# Antibody Fv design against a GIY-YIG nuclease family protein

A phenylalanine on a helix near the C-terminus marks this site, with a methionine beside it and charged side chains around it. The target is a GIY-YIG nuclease family protein from a Dependentiae bacterium, and the binder is an antibody Fv.

Target sequence: MEFYLYILKCNDESYYIGHTENLEKRVSEHNEGLYKCYTFNRRPLKLVYTEKFTSRLEALTAERKIKKWTRQKKERLIMFGWKSFIK

Starting Fv: VH: EVQLVESGGGLVQPGGSLRLSCAASGFTFPFYGMHWVRQAPGKGLEWVASILILAGSTYYADSVKGRFTISADTSKNTAYLQMNSLRAEDTAVYYCARTGRDEDKEGSGLGYWGQGTLVTVSS VL: DIQMTQSPSSLSASVGDRVTITCRASQSIDDSLAWYQQKPGKAPKLLIYSADSLESGVPSRFSGSRSGTDFTLTISSLQPEDFATYYCQQKESLLLTFGQGTKVEIK

The two are predicted to dock like this:
Amino acid sequence: MEFYLYILKCNDESYYIGHTENLEKRVSEHNEGLYKCYTFNRRPLKLVYTEKFTSRLEALTAERKIKKWTRQKKERLIMFGWKSFIK
Amino acid sequence: EVQLVESGGGLVQPGGSLRLSCAASGFTFPFYGMHWVRQAPGKGLEWVASILILAGSTYYADSVKGRFTISADTSKNTAYLQMNSLRAEDTAVYYCARTGRDEDKEGSGLGYWGQGTLVTVSS
Amino acid sequence: DIQMTQSPSSLSASVGDRVTITCRASQSIDDSLAWYQQKPGKAPKLLIYSADSLESGVPSRFSGSRSGTDFTLTISSLQPEDFATYYCQQKESLLLTFGQGTKVEIK
């Protein structure tokens, strides 16, 4: 079973970080307004990054770290990928 | 196989403009970072600009900020460098390059390069 | 701005020599450093990424190491095809600065 970390770019240029087991479904649900969360009033949303993990804990741990990062560091992640940070 | 082909170089007068193109093939273009790196004759490498195509983010060296614009056209799988207010110190071979990605099991450096296009700025 | 100071600017060496090239970053960049080889008239070639990880297809005589903000490229036994110019590049900042280069010449 695969777990995905993803980054959405919101209409206000901000980034939303999440994790899911079903990437296409989760992104569609955000854009349809099924979640009353950070993304609800910032639609439409654009998927700009994905990363696969073999466990939910790893994906969640990565999500928690990335949420605290500066915009520049999030964009470095989008450019070079997760493995460049966990060496 | 990943291919990057630069074009659009040539001779231009100071103060002039030129647009370079980097035609890309062999990968899903929007998912990658694209970069321009230049090298003046007999000199070292100088990073010029980068774009995260999906995110729309752009980055510029101080030496070109305000004069150069990096962009991409996903319908043509092509990155561009619009160069305005050209100066003699902009004379160089201009390379485009692509970042490697983890999902492709590639190193996280500039792993793919074009052959370069020469820009000569002289009066 | 992160500056990369590369040394030496040039060196002369014989086939079989151990060659060491150094880059110093002006601030911490963790392991976010790449090494490139460039031969005359050719585009650069990625050798090492993440300070010490060898790119696919690069001979094992090339190695990279880090000590704080000092980074080293080592060629354990120089071969005729290794006469080239070598560059480091930091990737901690998205202002992807290069070192000035080190030309390795035949002695």

All structures and binding effects here are computed predictions, and none is measured. Binder residues carry HC (heavy chain) or LC (light chain), while residues without a prefix belong to the target. Numbering runs sequentially along each chain rather than by an antibody scheme.

At the start, CDR-H3 and CDR-L3 meet at that phenylalanine, F80. CDR-H2 reaches from E75, I78 and M79 to the strand bearing V48, and acidic LC residues pair with R76 and K87. Each step makes one or more swaps in the parent, the best design so far, and is compared with it.

## Step 1: HC T99A

HC T99A is predicted to strengthen binding and is carried forward. Alanine keeps this CDR-H3 position against F80. Nearby, HC D102 loses its hydrogen bonds to the W82 and K83 backbone and HC S108 leaves F80, while HC F31 gains contact with L47, HC Y59 with M79 and LC L94 with Q72. Removing the branched side chain may let the Fv settle differently around F80.

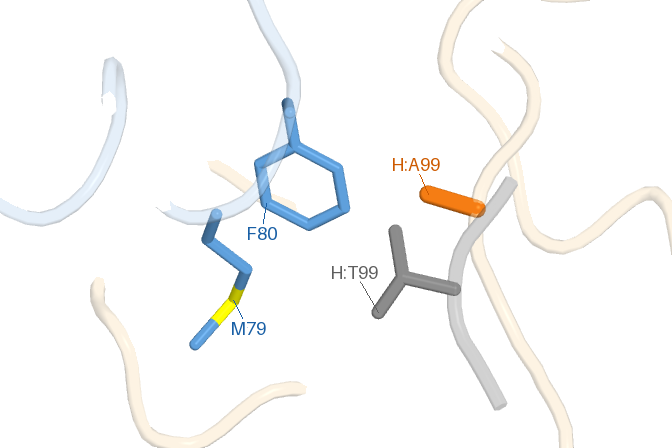
HC T99A beside M79 and F80, with the old side chain gray, the new one orange and target residues blue. In every panel, a dashed line is a polar contact in that particular model; only those that persist from model to model count as bonds in the text.

## Step 2: HC S108I

HC S108I gives a poorer predicted binder, so the parent stays. Serine in CDR-H3 rests against S84, whereas isoleucine also reaches F80 and K83. Elsewhere, LC D31 meets K87 and HC F31 loses L47. These contacts do not readily explain the decline.

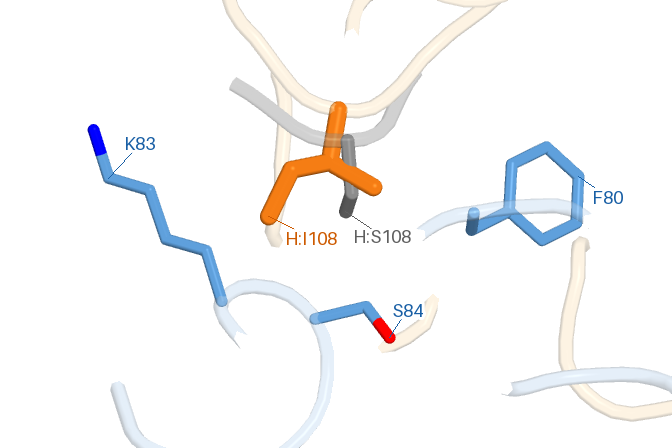
HC S108I with F80, K83 and S84.

## Step 3: LC S53D

LC S53D is predicted to be harmless but brings no gain, and it is not kept. The CDR-L2 serine has no stable target contact, and aspartate only grazes K87, apparently too loosely for the opposite charges to matter.

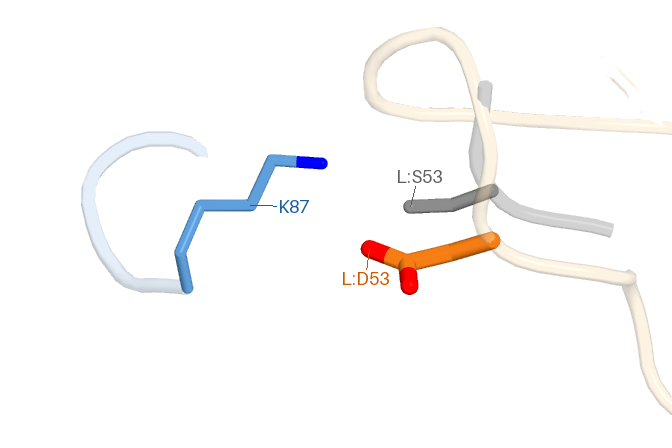
LC S53D near K87.

## Step 4: HC S57W/HC R101Y/LC L94E

HC S57W/HC R101Y/LC L94E is predicted to weaken binding sharply and is dropped. The variant cannot be placed reliably on the target. In the parent, HC S57 hydrogen-bonds to E75, HC R101 brushes the surface around F80, and LC L94 lies against Q72, E75, R76 and M79. Tryptophan could crowd E75 and glutamate could repel it, but no swap can be singled out.

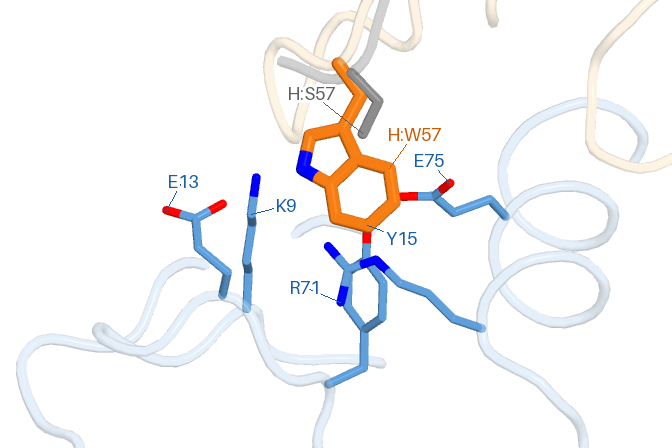
HC S57W, overlaid on the parent's pose, near K9, Y15 and E75.

## Step 5: HC S57G/LC S50G/LC E92D

With HC S57G/LC S50G/LC E92D, the Fv is far less likely to bind, by the model, and the parent stands. HC G57 lacks the hydroxyl that bonded to E75, and LC G50 only skims K87, where serine made firm contact. LC D92 keeps the R76 salt bridge and adds a backbone hydrogen bond, but LC L94 loses Q72 and LC L96 loses M79. Any of these losses could contribute.

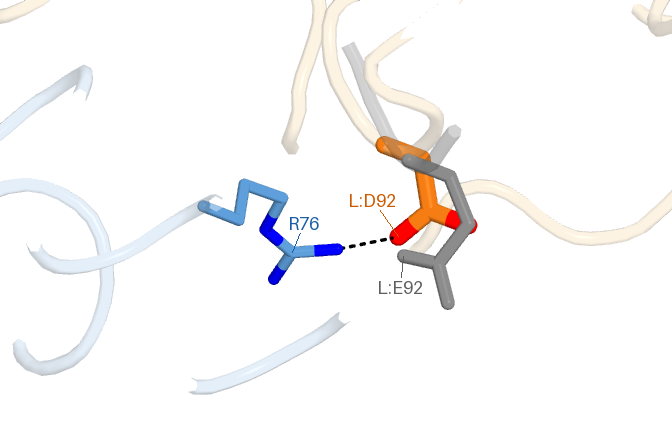
LC E92D with R76.

## Step 6: HC L54W

HC L54W is predicted to be very harmful and is discarded. The CDR-H2 leucine sits against V48 while its backbone hydrogen-bonds to K46. With tryptophan, no dependable binding geometry emerges, perhaps because the indole is too large to preserve that close approach to the strand.

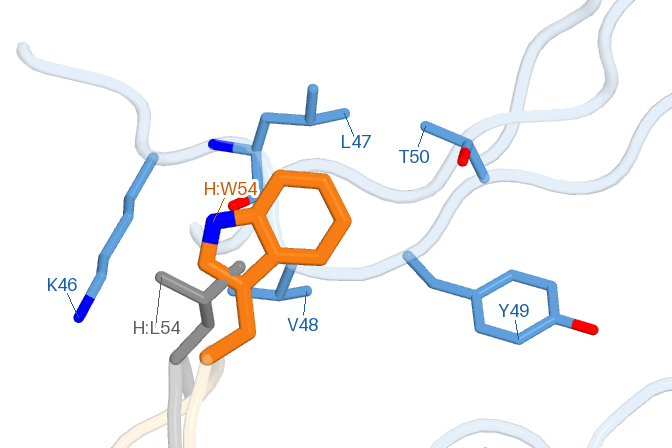
HC L54W beside K46, L47, V48, Y49 and T50.

## Step 7: HC L52E

HC L52E makes a much poorer predicted binder and is not kept. This CDR-H2 leucine nestles against E75, I78 and M79, while the glutamate variant has no reliable placement. A carboxylate probably suits neither the nonpolar side chains nor the like charge of E75.

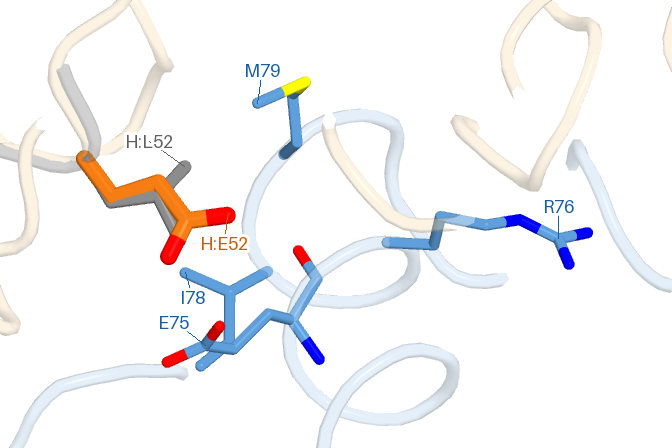
HC L52E, overlaid on the parent's pose, with E75, R76, I78 and M79.

## Step 8: LC S50H

LC S50H leaves predicted binding about the same, so serine stays. Histidine retains the K87 contact, leans on I86 and hydrogen-bonds to its backbone, and LC D31 also settles against K87. Extra contacts at the target's C-terminal tip seem to be worth little.

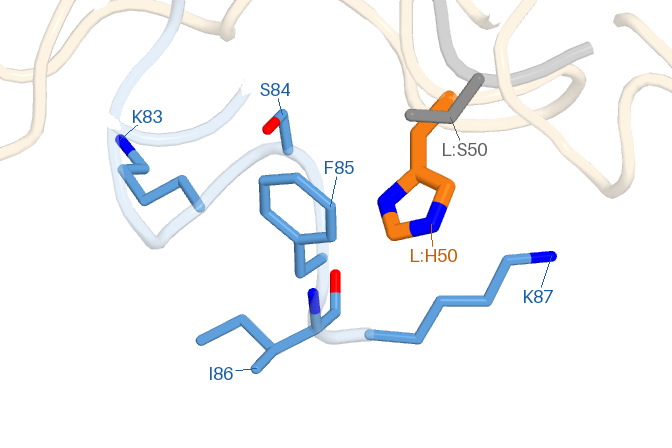
LC S50H with the target segment from K83 to K87.

## Step 9: HC L52F

HC L52F is predicted to weaken binding greatly, and the parent keeps leucine. The fit against E75, I78 and M79 gives way to an uncertain docking. Since a nonpolar ring fares badly as glutamate does, this position probably depends on size and shape as well as hydrophobicity.

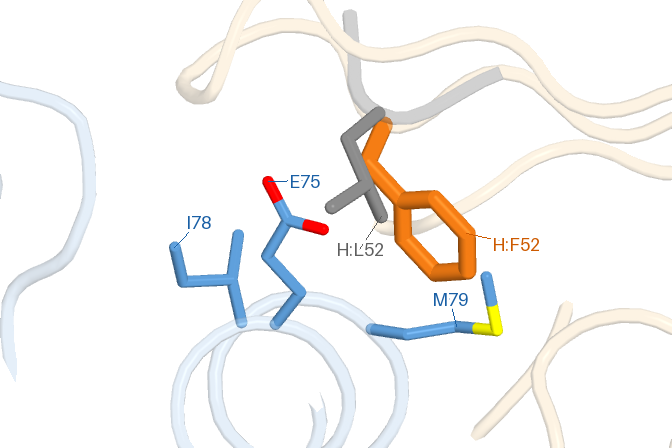
HC L52F, overlaid on the parent's pose, with E75, I78 and M79.

## Step 10: HC D102G

HC D102G yields a better predicted binder, which becomes the parent. Aspartate lies against K83 and forms a salt bridge with it, whereas glycine merely brushes E51. Its neighbor HC R101 now contacts Y49 and hydrogen-bonds to the T50 backbone. Glycine may free CDR-H3 to rearrange, and it removes a negative charge that sits near E51 in the starting design. Either effect could outweigh a salt bridge.

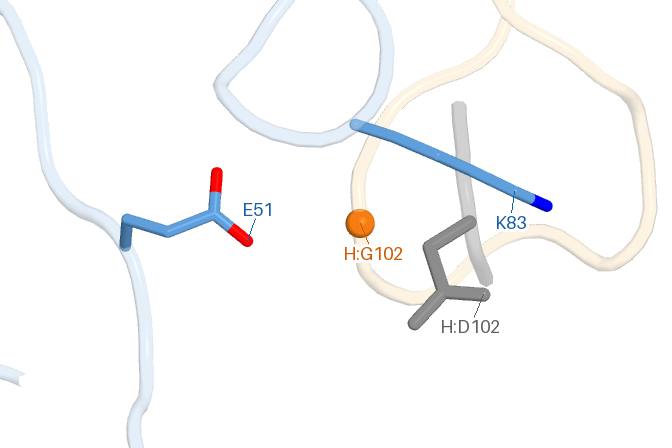
HC D102G with E51 and K83.

## Step 11: HC K105L

HC K105L is predicted to be strongly harmful and is dropped. Lysine only grazes K83, leucine makes no lasting target contact, and HC S108 gains contact with F80. The contacts do not account for so large an effect, though a change in the conformation of CDR-H3 might.

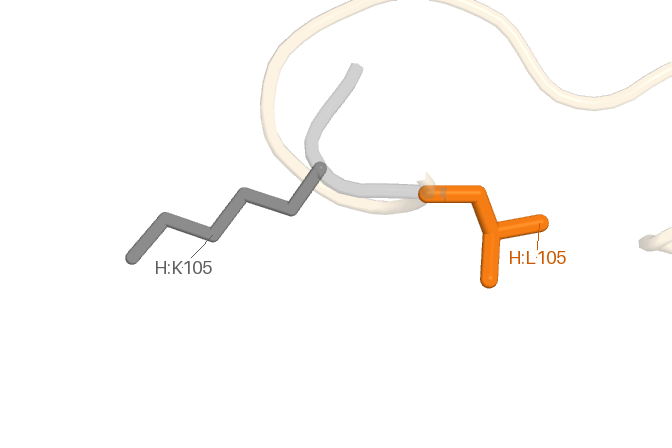
HC K105L, with no target residue near enough to draw.

## Step 12: HC S50Y/LC L94G/LC L96D

HC S50Y/LC L94G/LC L96D is far less likely to bind, by the model, and is set aside. Its position on the target is uncertain. In the parent, HC S50 just reaches M79, LC L94 lies along the helix from Q72 to M79, and LC L96 covers M79 and F80. Added bulk, a missing side chain and a charge facing nonpolar surface are all plausible causes, which this step cannot separate.

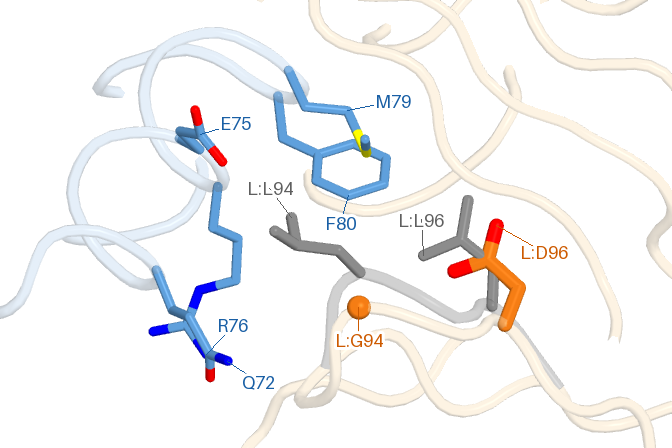
LC L94G/LC L96D, overlaid on the parent's pose, with Q72, E75, R76, M79 and F80.

## Step 13: HC L52Y/HC D104W/HC E106Y

HC L52Y/HC D104W/HC E106Y is a far poorer predicted binder, so the parent is unchanged. No trustworthy complex emerges. The two CDR-H3 acids only skim K83 in the parent, while HC L52 fits against E75, I78 and M79. Step 9 makes the tyrosine a suspect, although step 11 shows that lightly contacting loop residues can matter too.

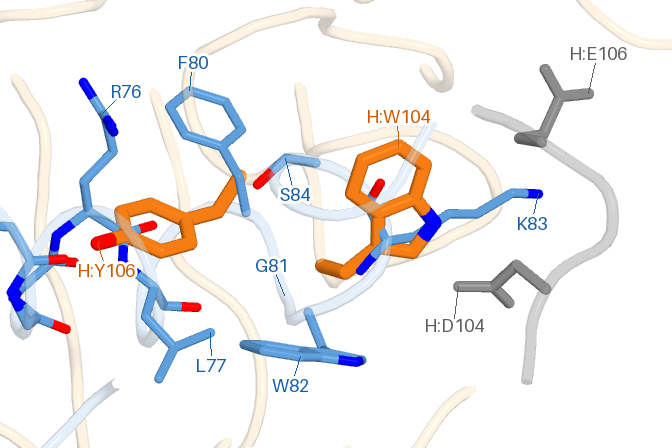
HC D104W/HC E106Y, overlaid on the parent's pose, with target residues including R76, F80 and K83.

## Step 14: HC F31N/HC S108I/LC K91Y

HC F31N/HC S108I/LC K91Y is predicted to be helpful, and all three swaps enter the parent. In CDR-H1, HC N31 gives up the phenylalanine's contacts with L47 and V48. HC I108 extends from S84 to F80 and K83, and LC Y91 replaces lysine against F80. HC R101 moves from Y49 and T50 to G81 and the I78 backbone, HC G102 gains a backbone hydrogen bond to K83, and HC Y59 leaves M79. A more nonpolar enclosure for F80 may explain the gain, but the result belongs to the combination.

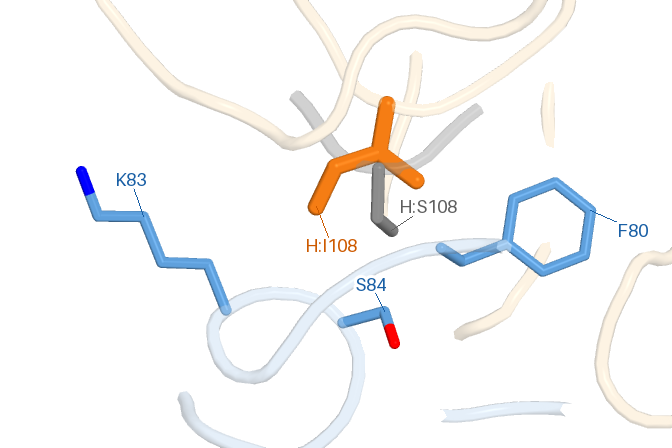
HC S108I beside F80, K83 and S84.

## Step 15: HC I108S

The reversal HC I108S is predicted to weaken binding, so isoleucine stays. Serine keeps S84 but loses F80 and K83, and the salt bridge from HC E103 to K83 disappears. New contacts from LC D31 to K87 and from the LC Y91 backbone to R76 do not compensate. Isoleucine is thus favored here despite step 2. Its value apparently depends on the intervening swaps, possibly LC K91Y, which also borders F80.

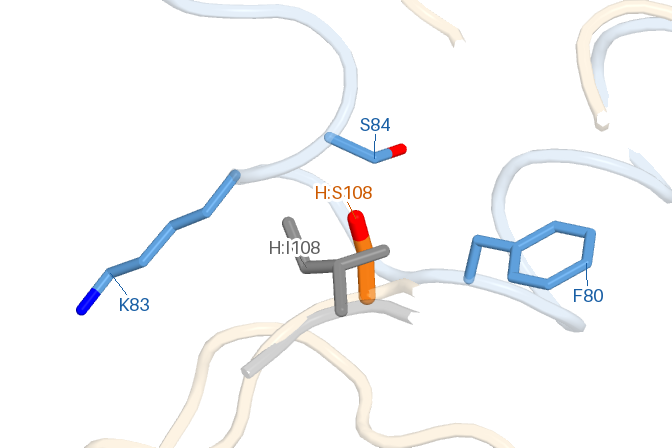
HC I108S with F80, K83 and S84.

## Step 16: HC A55P/HC I108S/HC G111A

HC A55P/HC I108S/HC G111A is less likely to bind, by the model, and is not adopted. HC P55 keeps alanine's V48 contact and backbone hydrogen bond to K9, and adds I78. HC position 111 has no stable target contact with either residue. HC S108 again loses F80 and K83, HC E103 loses its salt bridge, and HC R101 loses its bond to I78. The resemblance to step 15 suggests that serine contributes, leaving the other swaps unresolved.

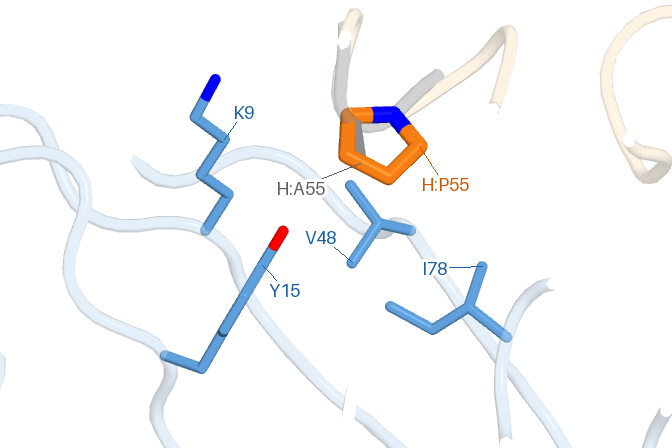
HC A55P with K9, Y15, V48 and I78.

## The resulting design

The best design comes from step 14. It carries HC F31N/HC T99A/HC D102G/HC S108I/LC K91Y and is a far better predicted binder than the start, with a confidently modelled interface.

Final Fv: VH: EVQLVESGGGLVQPGGSLRLSCAASGFTFPNYGMHWVRQAPGKGLEWVASILILAGSTYYADSVKGRFTISADTSKNTAYLQMNSLRAEDTAVYYCARAGRGEDKEGIGLGYWGQGTLVTVSS VL: DIQMTQSPSSLSASVGDRVTITCRASQSIDDSLAWYQQKPGKAPKLLIYSADSLESGVPSRFSGSRSGTDFTLTISSLQPEDFATYYCQQYESLLLTFGQGTKVEIK

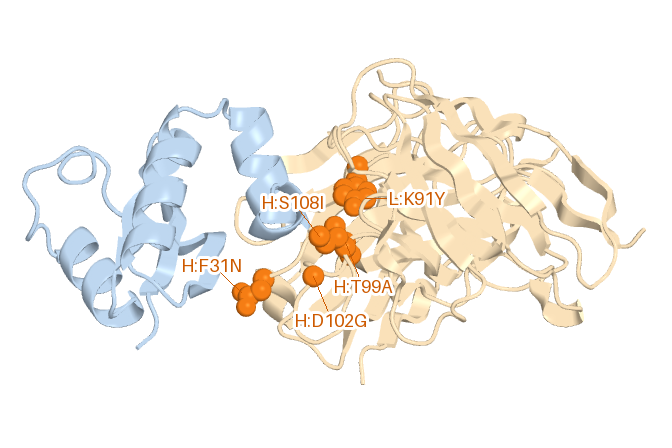
The final complex, with the target pale blue, the binder pale orange and side chains that differ from the start as orange spheres.

## What the target wants

The predictions favor a largely nonpolar enclosure for F80: small HC A99, aliphatic HC I108, LC L94 and LC L96, and aromatic LC Y91. The isoleucine helps only in the later background, and the tyrosine is never tested alone. Leucines are preferred at HC 52, against I78 and M79, and at HC 54, against V48.

Polar partners line the rim. The HC S57 and HC Y59 hydroxyls meet E75, LC S32 and LC E92 meet R76, and HC E103 pairs with K83. The CDR-H2 backbone bonds to K9 and K46, and glycine is favored over aspartate at HC 102.

The predictions argue against large aromatics at HC 52 or HC 54, an acid at HC 52, leucine at HC 105, and combinations that strip out or charge the CDR-L3 leucines. Added contacts near K87 offer little predicted benefit.